Substitutions in an antibody Fv against a Rhizobium DUF982 protein

The target is a DUF982 domain-containing protein from Rhizobium: MFQTAWRKPVVVRLPKNIRIIRTAAEATDCLTVDWPIRHGNAYEAALRACIDCFEGYTTANETRIAFVAACREANALISA

The starting Fv has heavy (HC) and light (LC) chains, each numbered sequentially: VH: EVQLVQSGAEVKKPGSSVKVSCKASGGTSGILTVSWVRQAPGQGLEWMGGIIPILDLTNYAQKFQGRVTITADESTSTAYMELSSLRSEDTAVYYCARKTYGLEKSVSWGQGTLVTVSS VL: NFMLTQPHSVSESPGKTVTISCTRSSGNIGKHSLYWYQQRPGSAPTTVIYRFNERASGVPDRFSGSIDSSSNSASLTISGLKTEDEADYYCQSGEGTLSDQVFGGGTKLTVL

Modelled complex:
């Protein structure tokens, strides 16, 4: 699940580049390395979802949903 | 490669407190969690609690609730565990364990800190 | 609220295969993340297995993890047993990522 590719990638505008995110593992990297706004309810929920996905407590799709919400909160979503 | 270095051994009297540090060296990315685990002489491993520093989110084992405080200082890459109201049965080696979630995954353990509680 | 039960000790000869069990008292073992740790005498634990069956970096492929839903147990299997494998082995699981975590009682492996 953590490394499972999502059926549809999420395209994200970051301060220095555009990233195409296909897995919870990639989403975790995106949220921790170059994330533009490191606070907010959706941001925290996405971090928790990534951890839970790694440990098997949530699904790849539920993690994708949480990541998209964090992208919207940060005004960073290009395509979902 | 991440190495965890813990503060040195301590000898404490009953009723006092101890604060053990756990400093990470070496870079890492991803979400970090830090757990504290103790081992009394001749006994197994016992989970005390943990922290997710980026979320400032802690949880403590019910047995230690009210006596343990776990904190983290991200600027120094250091986590702390403080145990208060020490008793002789708290004599143990205290370990930190750091888990990383991201493109690469790891679990590293500190070398352990012996805390001896004696009258 | 649950327990993880391990045998107190196991022994086997070099070159043979040993299996260490870890049985969960309640809840489905396959629904909760489970890790395996090795602790040599006088040393800190090291991680052997992530999440049932993923080997940690640098762990030989003769170490493997599995689960059996019918007995609600996990197993650590060490094939081609070597004298350096002599150690205590612990399983760990919980009911969520930042939930209370539980260790098994530990298993002393003796290689004779």
């Amino acid at each position: 699940m953590f490394q499972t590719a999502w059926r549809k990638p999420v395209v994200v505008r970051l301060p220095k580049n555009i990233r195409i995110i296909r897995t919870a593992a990639e989403a975790t990297d995106c949220l921790t390395v170059d994330w533009p706004i490191r606070h907010g309810n959706a941001y925290e929920a996405a971090l928790r979802a990534c951890i839970d996905c790694f440990e098997g407590y949530t699904t790849a799709n539920e993690t994708r949903i949480a990541f998209v919400a964090a992208c919207r909160e940060a005004n960073a979503l290009i395509s979902a | 490669e991440v190495q965890l270095v813990q503060s040195g051994a301590e000898v404490k009297k009953p009723g006092s407190s101890v604060k053990v540090s756990c400093k990470a060296s070496g870079g890492t990315s991803g979400i970090l969690t830090v757990s504290w685990v103790r081992q009394a002489p001749g006994q197994g491993l016992e989970w005390m609690g943990g922290i997710i520093p980026i979320l400032d989110l802690t949880n403590y084992a019910q047995k230690f609730q009210g006596r343990v405080t776990i904190t983290a200082d991200e600027s120094t890459s250091t986590a702390y565990m403080e145990l208060s109201s020490l008793r002789s049965e708290d004599t143990a080696v205290y370990y930190c364990a750091r888990k990383t979630y991201g493109l690469e995954k790891s679990v590293s353990w500190g070398q352990g800190t012996l805390v001896t509680v004696s009258s | 609220n649950f327990m993880l039960t391990q045998p107190h000790s196991v022994s086997e000869s070099p070159g043979k295969t040993v299996t260490i069990s870890c049985t969960r008292s309640s809840g489905n073992i396959g629904k909760h993340s489970l890790y395996w740790y090795q602790q040599r005498p006088g040393s800190a634990p090291t991680t052997v297995i992530y999440r049932f069956n993923e080997r940690a970096s640098g762990v030989p492929d003769r170490f493997s993890g599995s689960i059996d839903s019918s007995s609600n147990s996990a197993s650590l299997t060490i094939s081609g047993l070597k004298t350096e494998d002599e150690a205590d082995y612990y399983c760990q699981s919980g009911e969520g990522t930042l939930s209370d975590q539980v260790f098994g009682g530990g298993t002393k492996l003796t290689v004779l």

All structures and binding effects here are inferred by computation, not observed in experiments.

Q: HC Gly30 makes a backbone hydrogen bond to target Thr32, while LC Thr97 rests on target Ile51 and hydrogen-bonds to Asp52. Would HC G30E/LC T97Y bind any differently from the starting design?

A: Yes, it is predicted to bind far more weakly, so the starting design remains the current lead. HC Glu30 loses the backbone bond, although HC Ile31 now meets target Thr32. LC Tyr97 lies against target Ile51 and Asp52. The HC loop may need glycine's flexibility, or tyrosine may be too bulky at LC 97.

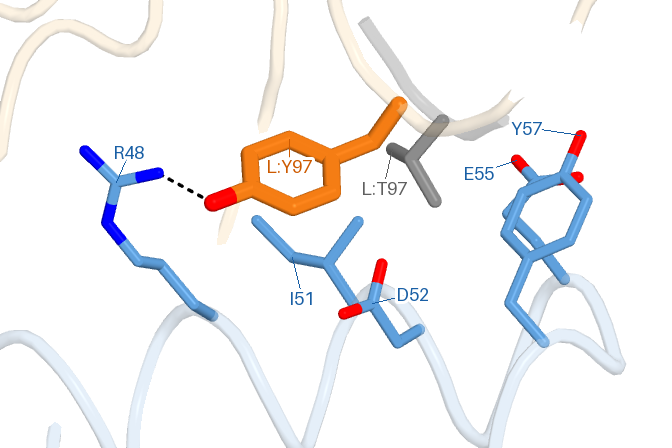
LC T97Y, with the old side chain in gray, the new in orange, and target Arg48, Ile51, Asp52, Glu55 and Tyr57 in blue. Throughout, dashed lines are the polar contacts of just the one model drawn; a bond that most other predictions lack is treated as absent in the text.

Q: HC Ile52 packs against target Ile51, and HC Gly102 grazes target Phe2, Ala25 and Thr28. Does binding survive HC I52V/G102L intact?

A: No, predicted binding weakens, and the variant is dropped. The shorter HC Val52 hardly reaches target Ile51. HC Leu102 settles on target Ala25, Thr28 and Asp29, but neighboring HC Leu103 loses its packing, so the added bulk seems merely to trade one contact patch for another.

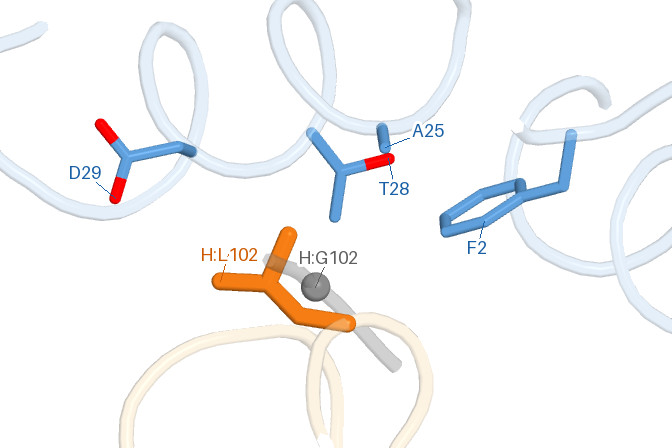
HC G102L beside target Phe2, Ala25, Thr28 and Asp29.

Q: HC Tyr101, in CDR-H3, lies across target Ile51, Phe54 and Glu55. Both it and LC Tyr35 hydrogen-bond to that glutamate. What is the expected outcome of HC Y101N/LC Y35I relative to the current lead?

A: Binding is likely to be severely impaired, and the lead stands. The pose shifts: HC Asn101 meets target Thr28, LC Ile35 has no lasting contact, and HC Ile31 loses its packing. New contacts from HC Leu32 and Lys99 apparently cannot replace the tyrosines' combination of ring and hydroxyl.

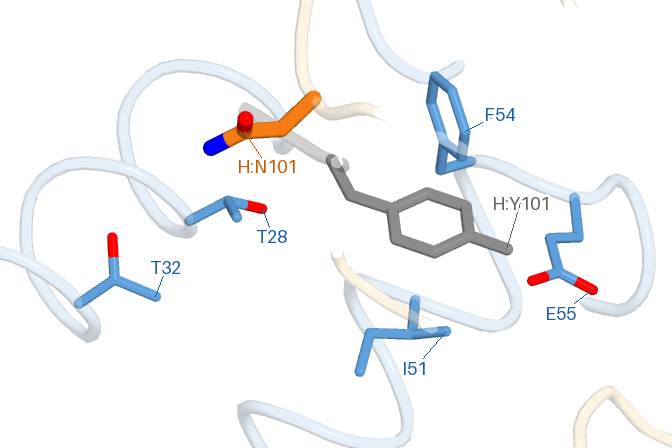
HC Y101N with target Thr28, Thr32, Ile51, Phe54 and Glu55.

Q: HC Leu55 sits against target Glu44 and Leu47. LC Arg51 leans on target Phe54 and Glu55 and hydrogen-bonds to the Phe54 backbone. Does binding get worse or better with HC L55W/LC R51N?

A: Much worse, the prediction says, and neither substitution is kept. The variant cannot be placed reliably on the target, so there are no contacts to explain the loss.

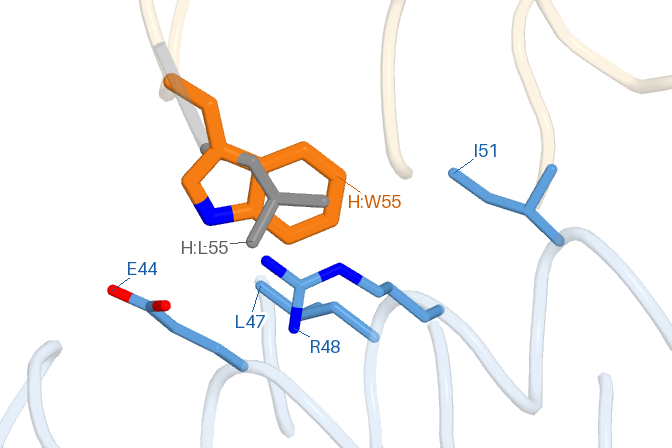
HC L55W with target Glu44, Leu47, Arg48 and Ile51.

Q: HC Ser29 only brushes target Asp29 and Val33, as LC Glu95 does target Tyr57. Would HC S29G/LC E95D bind any differently from the current lead?

A: No, predicted binding is essentially the same, and the lead is unchanged. Both new residues stay at the fringe of the interface, where they probably contribute little.

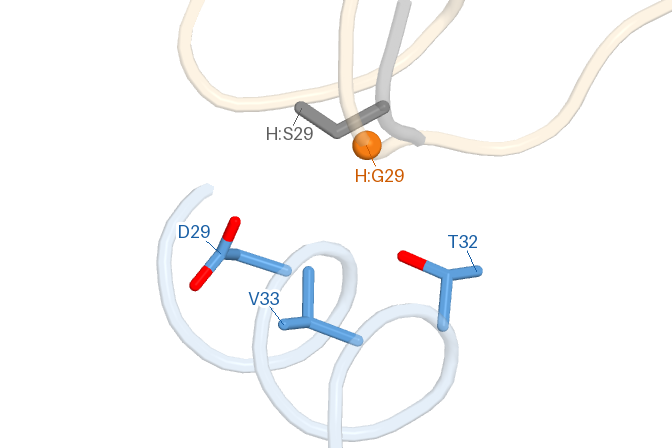
HC S29G near target Asp29, Thr32 and Val33.

Q: In CDR-L3, LC Gly96 skims target Tyr57, and LC Thr97 contacts target Ile51 and Asp52. Does binding survive LC G96R/T97V intact?

A: Yes, and it is predicted to improve, making this variant the current lead. LC Arg96 still only skims target Tyr57. LC Val97 gives up the hydrogen bond to target Asp52 but nestles against Ile51, Glu55 and Tyr57. A nonpolar side chain of threonine's size plausibly suits this patch, although the two substitutions are not separated here.

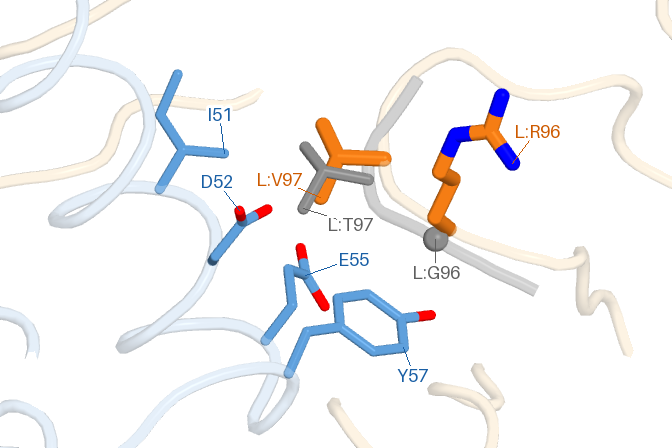
LC G96R/T97V with target Ile51, Asp52, Glu55 and Tyr57.

Q: HC Leu55, in CDR-H2, touches target Glu44 and Leu47, while LC Glu95 scarcely reaches target Tyr57. What is the expected outcome of HC L55Y/LC E95V?

A: Binding is likely impaired relative to the current lead, which is retained. HC Tyr55 spreads over target Glu44, Leu47, Arg48 and Ile51, and LC Val95 remains peripheral. The contacts show no obvious fault, but an aromatic ring may fit this helix less comfortably than leucine.

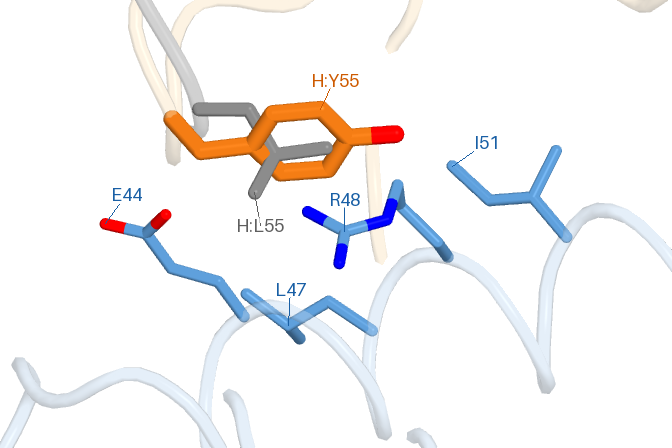
HC L55Y against target Glu44, Leu47, Arg48 and Ile51.

Q: HC Ile31, in CDR-H1, packs against target Thr28, Leu47 and Ile51, and LC Gly94 grazes target Tyr57. Does binding get worse or better with HC I31Y/LC G94F?

A: It is expected to be far worse, and the variant is discarded. HC Tyr31 makes no stable contact, and HC Gly30 loses its hydrogen bond. LC Phe94 reaches target Glu55 and forms a backbone hydrogen bond with Tyr57, but LC Val97 loses both as partners. Although HC Leu32 and Ile54 gain contacts, one or both rings probably disrupt a close fit.

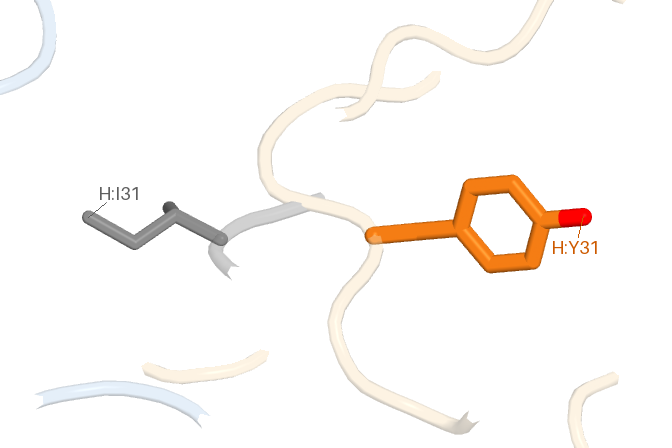
HC I31Y, with the old binder laid onto the new pose and no target residue close enough to draw.

Q: HC Leu57 is just within reach of target Arg48, and HC Lys99 forms a salt bridge with target Glu55. Would HC L57E/K99Y bind any differently from the current lead?

A: No, essentially no differently in the model, so the lead stays. HC Glu57 pairs with target Arg48, HC Tyr99 has no steady partner, and HC Leu103 gains a backbone hydrogen bond to target Gln3. The gained and lost salt bridges may cancel, or neither may matter much.

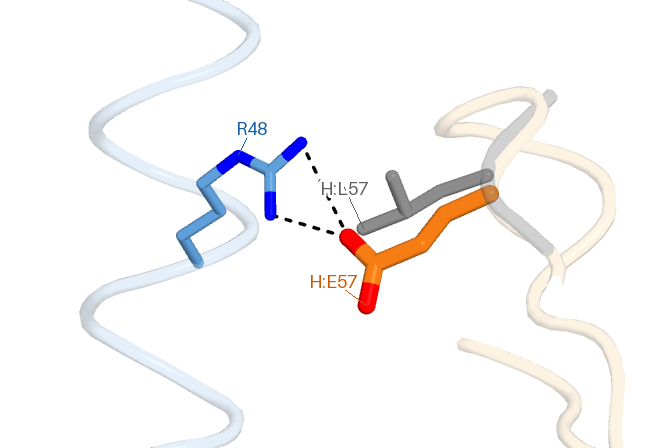
HC L57E beside target Arg48.

Q: HC Leu57 lightly touches target Arg48, while LC Ser99 has no regular contact with the target. Does binding survive HC L57T/LC S99T intact?

A: Yes, and computed binding improves, so both substitutions join the current lead. HC Thr57 hydrogen-bonds to target Arg48, LC Thr99 stays out of contact, and LC Arg96 gains a salt bridge with target Asp52. A small polar residue may be a better neighbor for arginine than leucine is, but an indirect effect of LC Thr99 is also possible.

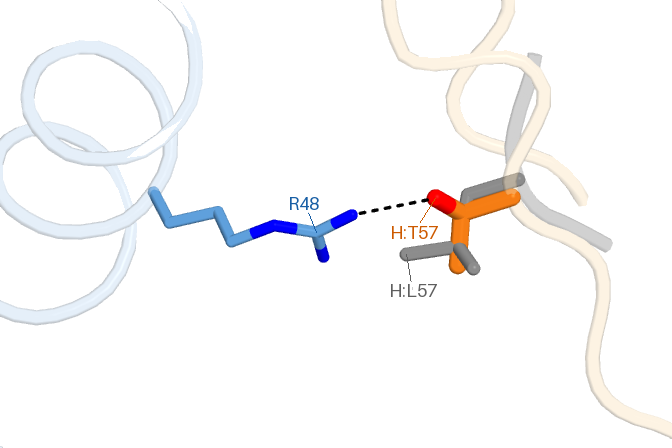
HC L57T beside target Arg48.

Q: HC Lys105 lies on target Phe54, while LC Arg96 pairs with target Asp52 and rests on Tyr57. What is the expected outcome of HC K105P/LC R96G?

A: Binding is likely comparable to that of the current lead, and the variant is not adopted. HC Pro105 keeps the contact with target Phe54. LC Gly96 loses the salt bridge and most of the packing, which suggests that the arginine adds little, unless the proline compensates.

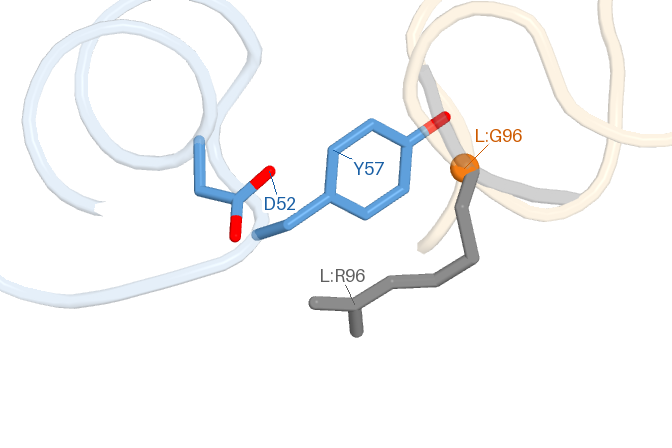
LC R96G with target Asp52 and Tyr57.

Q: HC Lys105, in CDR-H3, has target Phe54 as its packing partner. Does binding survive HC K105F intact?

A: Yes, and the prediction is for stronger binding, so this becomes the current lead. HC Phe105 meets the same target ring, and an aromatic partner probably suits it better than a charged, flexible one. The gain belongs to this substitution alone. It comes even though HC Thr57 loses its bond to target Arg48, and HC Leu103 and LC Arg51 lose some packing.

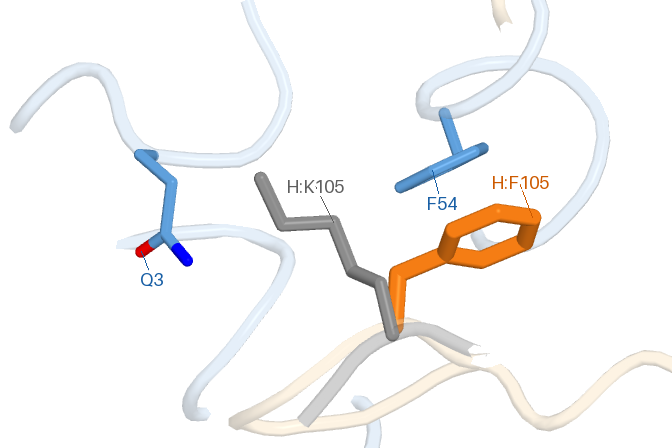
HC K105F with target Gln3 and Phe54.

Q: In the current lead, LC Arg96 simply rests on target Tyr57. Would LC R96I leave the Fv binding any differently?

A: No, modelled binding is about equal, and the arginine stays. LC Ile96 also rests on target Tyr57, so a positive charge seems unnecessary. This points to LC Val97 as the likelier source of the gain from LC G96R/T97V.

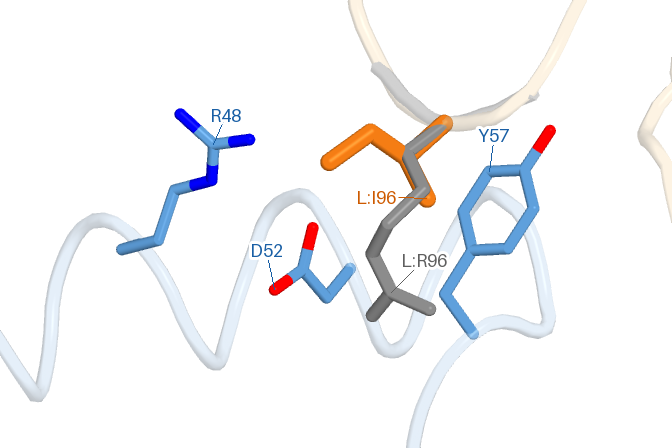
LC R96I with target Arg48, Asp52 and Tyr57.

Q: HC Leu55 now packs against target Glu44, Leu47 and Arg48. Does binding survive HC L55W on its own intact?

A: No, it is predicted to weaken, and leucine is kept. HC Trp55 touches the same residues, but HC Ile52 parts from target Ile51, HC Ile54 from target Leu47, and LC Arg96 from target Tyr57. The large ring probably holds its neighbors off the helix. The steeper loss with HC L55W/LC R51N hints that LC Arg51 matters too, though that variant comes from an earlier lead.

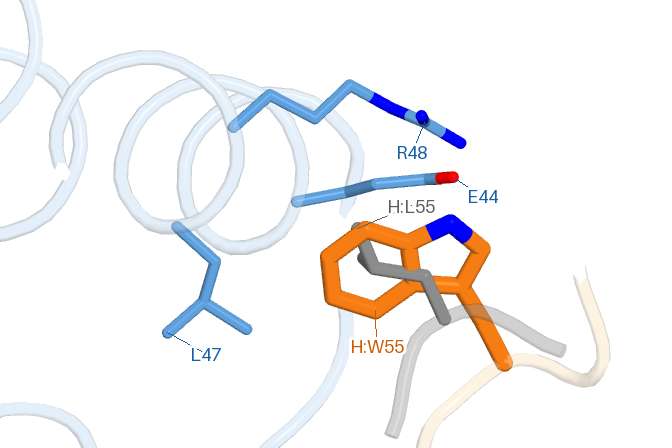
HC L55W against target Glu44, Leu47 and Arg48.

Q: HC Tyr101 covers target Ile51, Phe54 and Glu55 and hydrogen-bonds to the last. LC Ser33 touches and hydrogen-bonds to target Glu55 and Tyr57. Does binding get worse or better with HC Y101F/LC S33N?

A: Worse, by prediction, so the lead holds. HC Phe101 lacks the hydroxyl for target Glu55 and leaves Ile51, while LC Asn33 keeps target Glu55 but loses Tyr57. The HC Lys99 salt bridge, LC Tyr35 packing and LC Arg51 hydrogen bond also disappear. The network around this glutamate appears sensitive even to conservative changes.

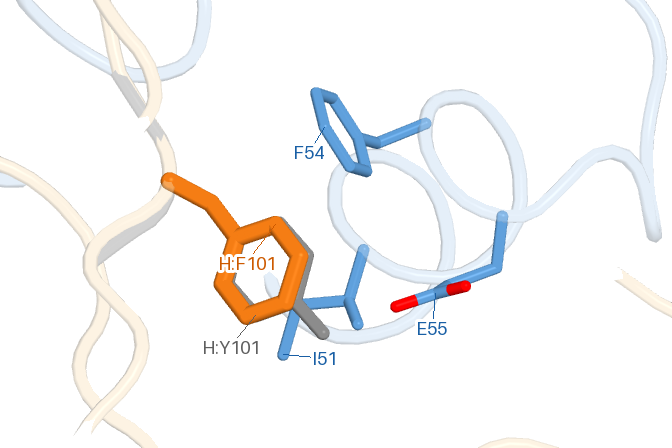
HC Y101F with target Ile51, Phe54 and Glu55.

Q: HC Lys99 forms a salt bridge with target Glu55. What outcome is expected for HC K99N, worse binding or better?

A: Most likely neither, as predicted binding is about the same, and lysine is retained. HC Asn99 hardly reaches target Glu55, and HC Thr57 regains its bond to target Arg48. The salt bridge looks dispensable, perhaps because other hydrogen bonds already satisfy the glutamate.

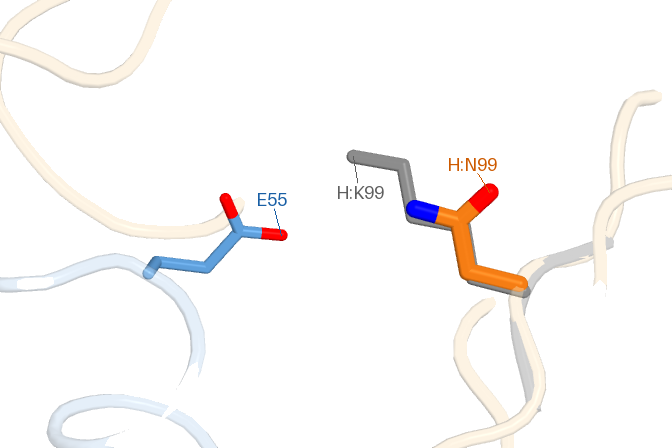
HC K99N beside target Glu55.

The best design overall carries HC L57T/K105F and LC G96R/T97V/S99T. Its interface is modelled with confidence, and it is predicted to bind far better than the starting Fv.

Final sequence: VH: EVQLVQSGAEVKKPGSSVKVSCKASGGTSGILTVSWVRQAPGQGLEWMGGIIPILDTTNYAQKFQGRVTITADESTSTAYMELSSLRSEDTAVYYCARKTYGLEFSVSWGQGTLVTVSS VL: NFMLTQPHSVSESPGKTVTISCTRSSGNIGKHSLYWYQQRPGSAPTTVIYRFNERASGVPDRFSGSIDSSSNSASLTISGLKTEDEADYYCQSGERVLTDQVFGGGTKLTVL

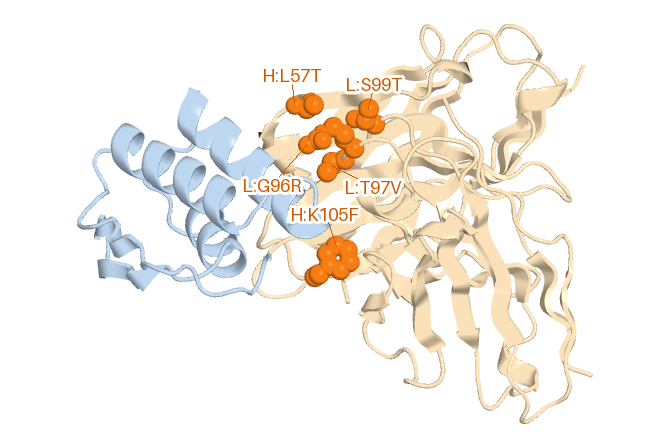
The final complex, with the target in pale blue, the binder in pale orange, and side chains that differ from the start as orange spheres.

The predictions favor a binder that covers the target's helical patch of Leu47, Ile51 and Phe54 with well-fitted nonpolar side chains. That means aliphatic residues at HC 31, 52, 54 and 55, phenylalanine at HC 105, and probably a compact valine at LC 97. They also favor hydroxyl donors around target Glu55, supplied by HC Tyr101, LC Ser33 and LC Tyr35. HC Gly30, HC Gly102 and LC Arg51 seem worth preserving, and threonine may help at HC 57. Much of this evidence comes from paired substitutions, so individual roles remain uncertain.

Charge appears optional at HC 99 and LC 96. The predictions disfavor large rings at HC 55 and, less certainly, added bulk at HC 30, 31 and 102 or LC 94 and 97, a shorter side chain at HC 52, and loss of the hydroxyls that face target Glu55.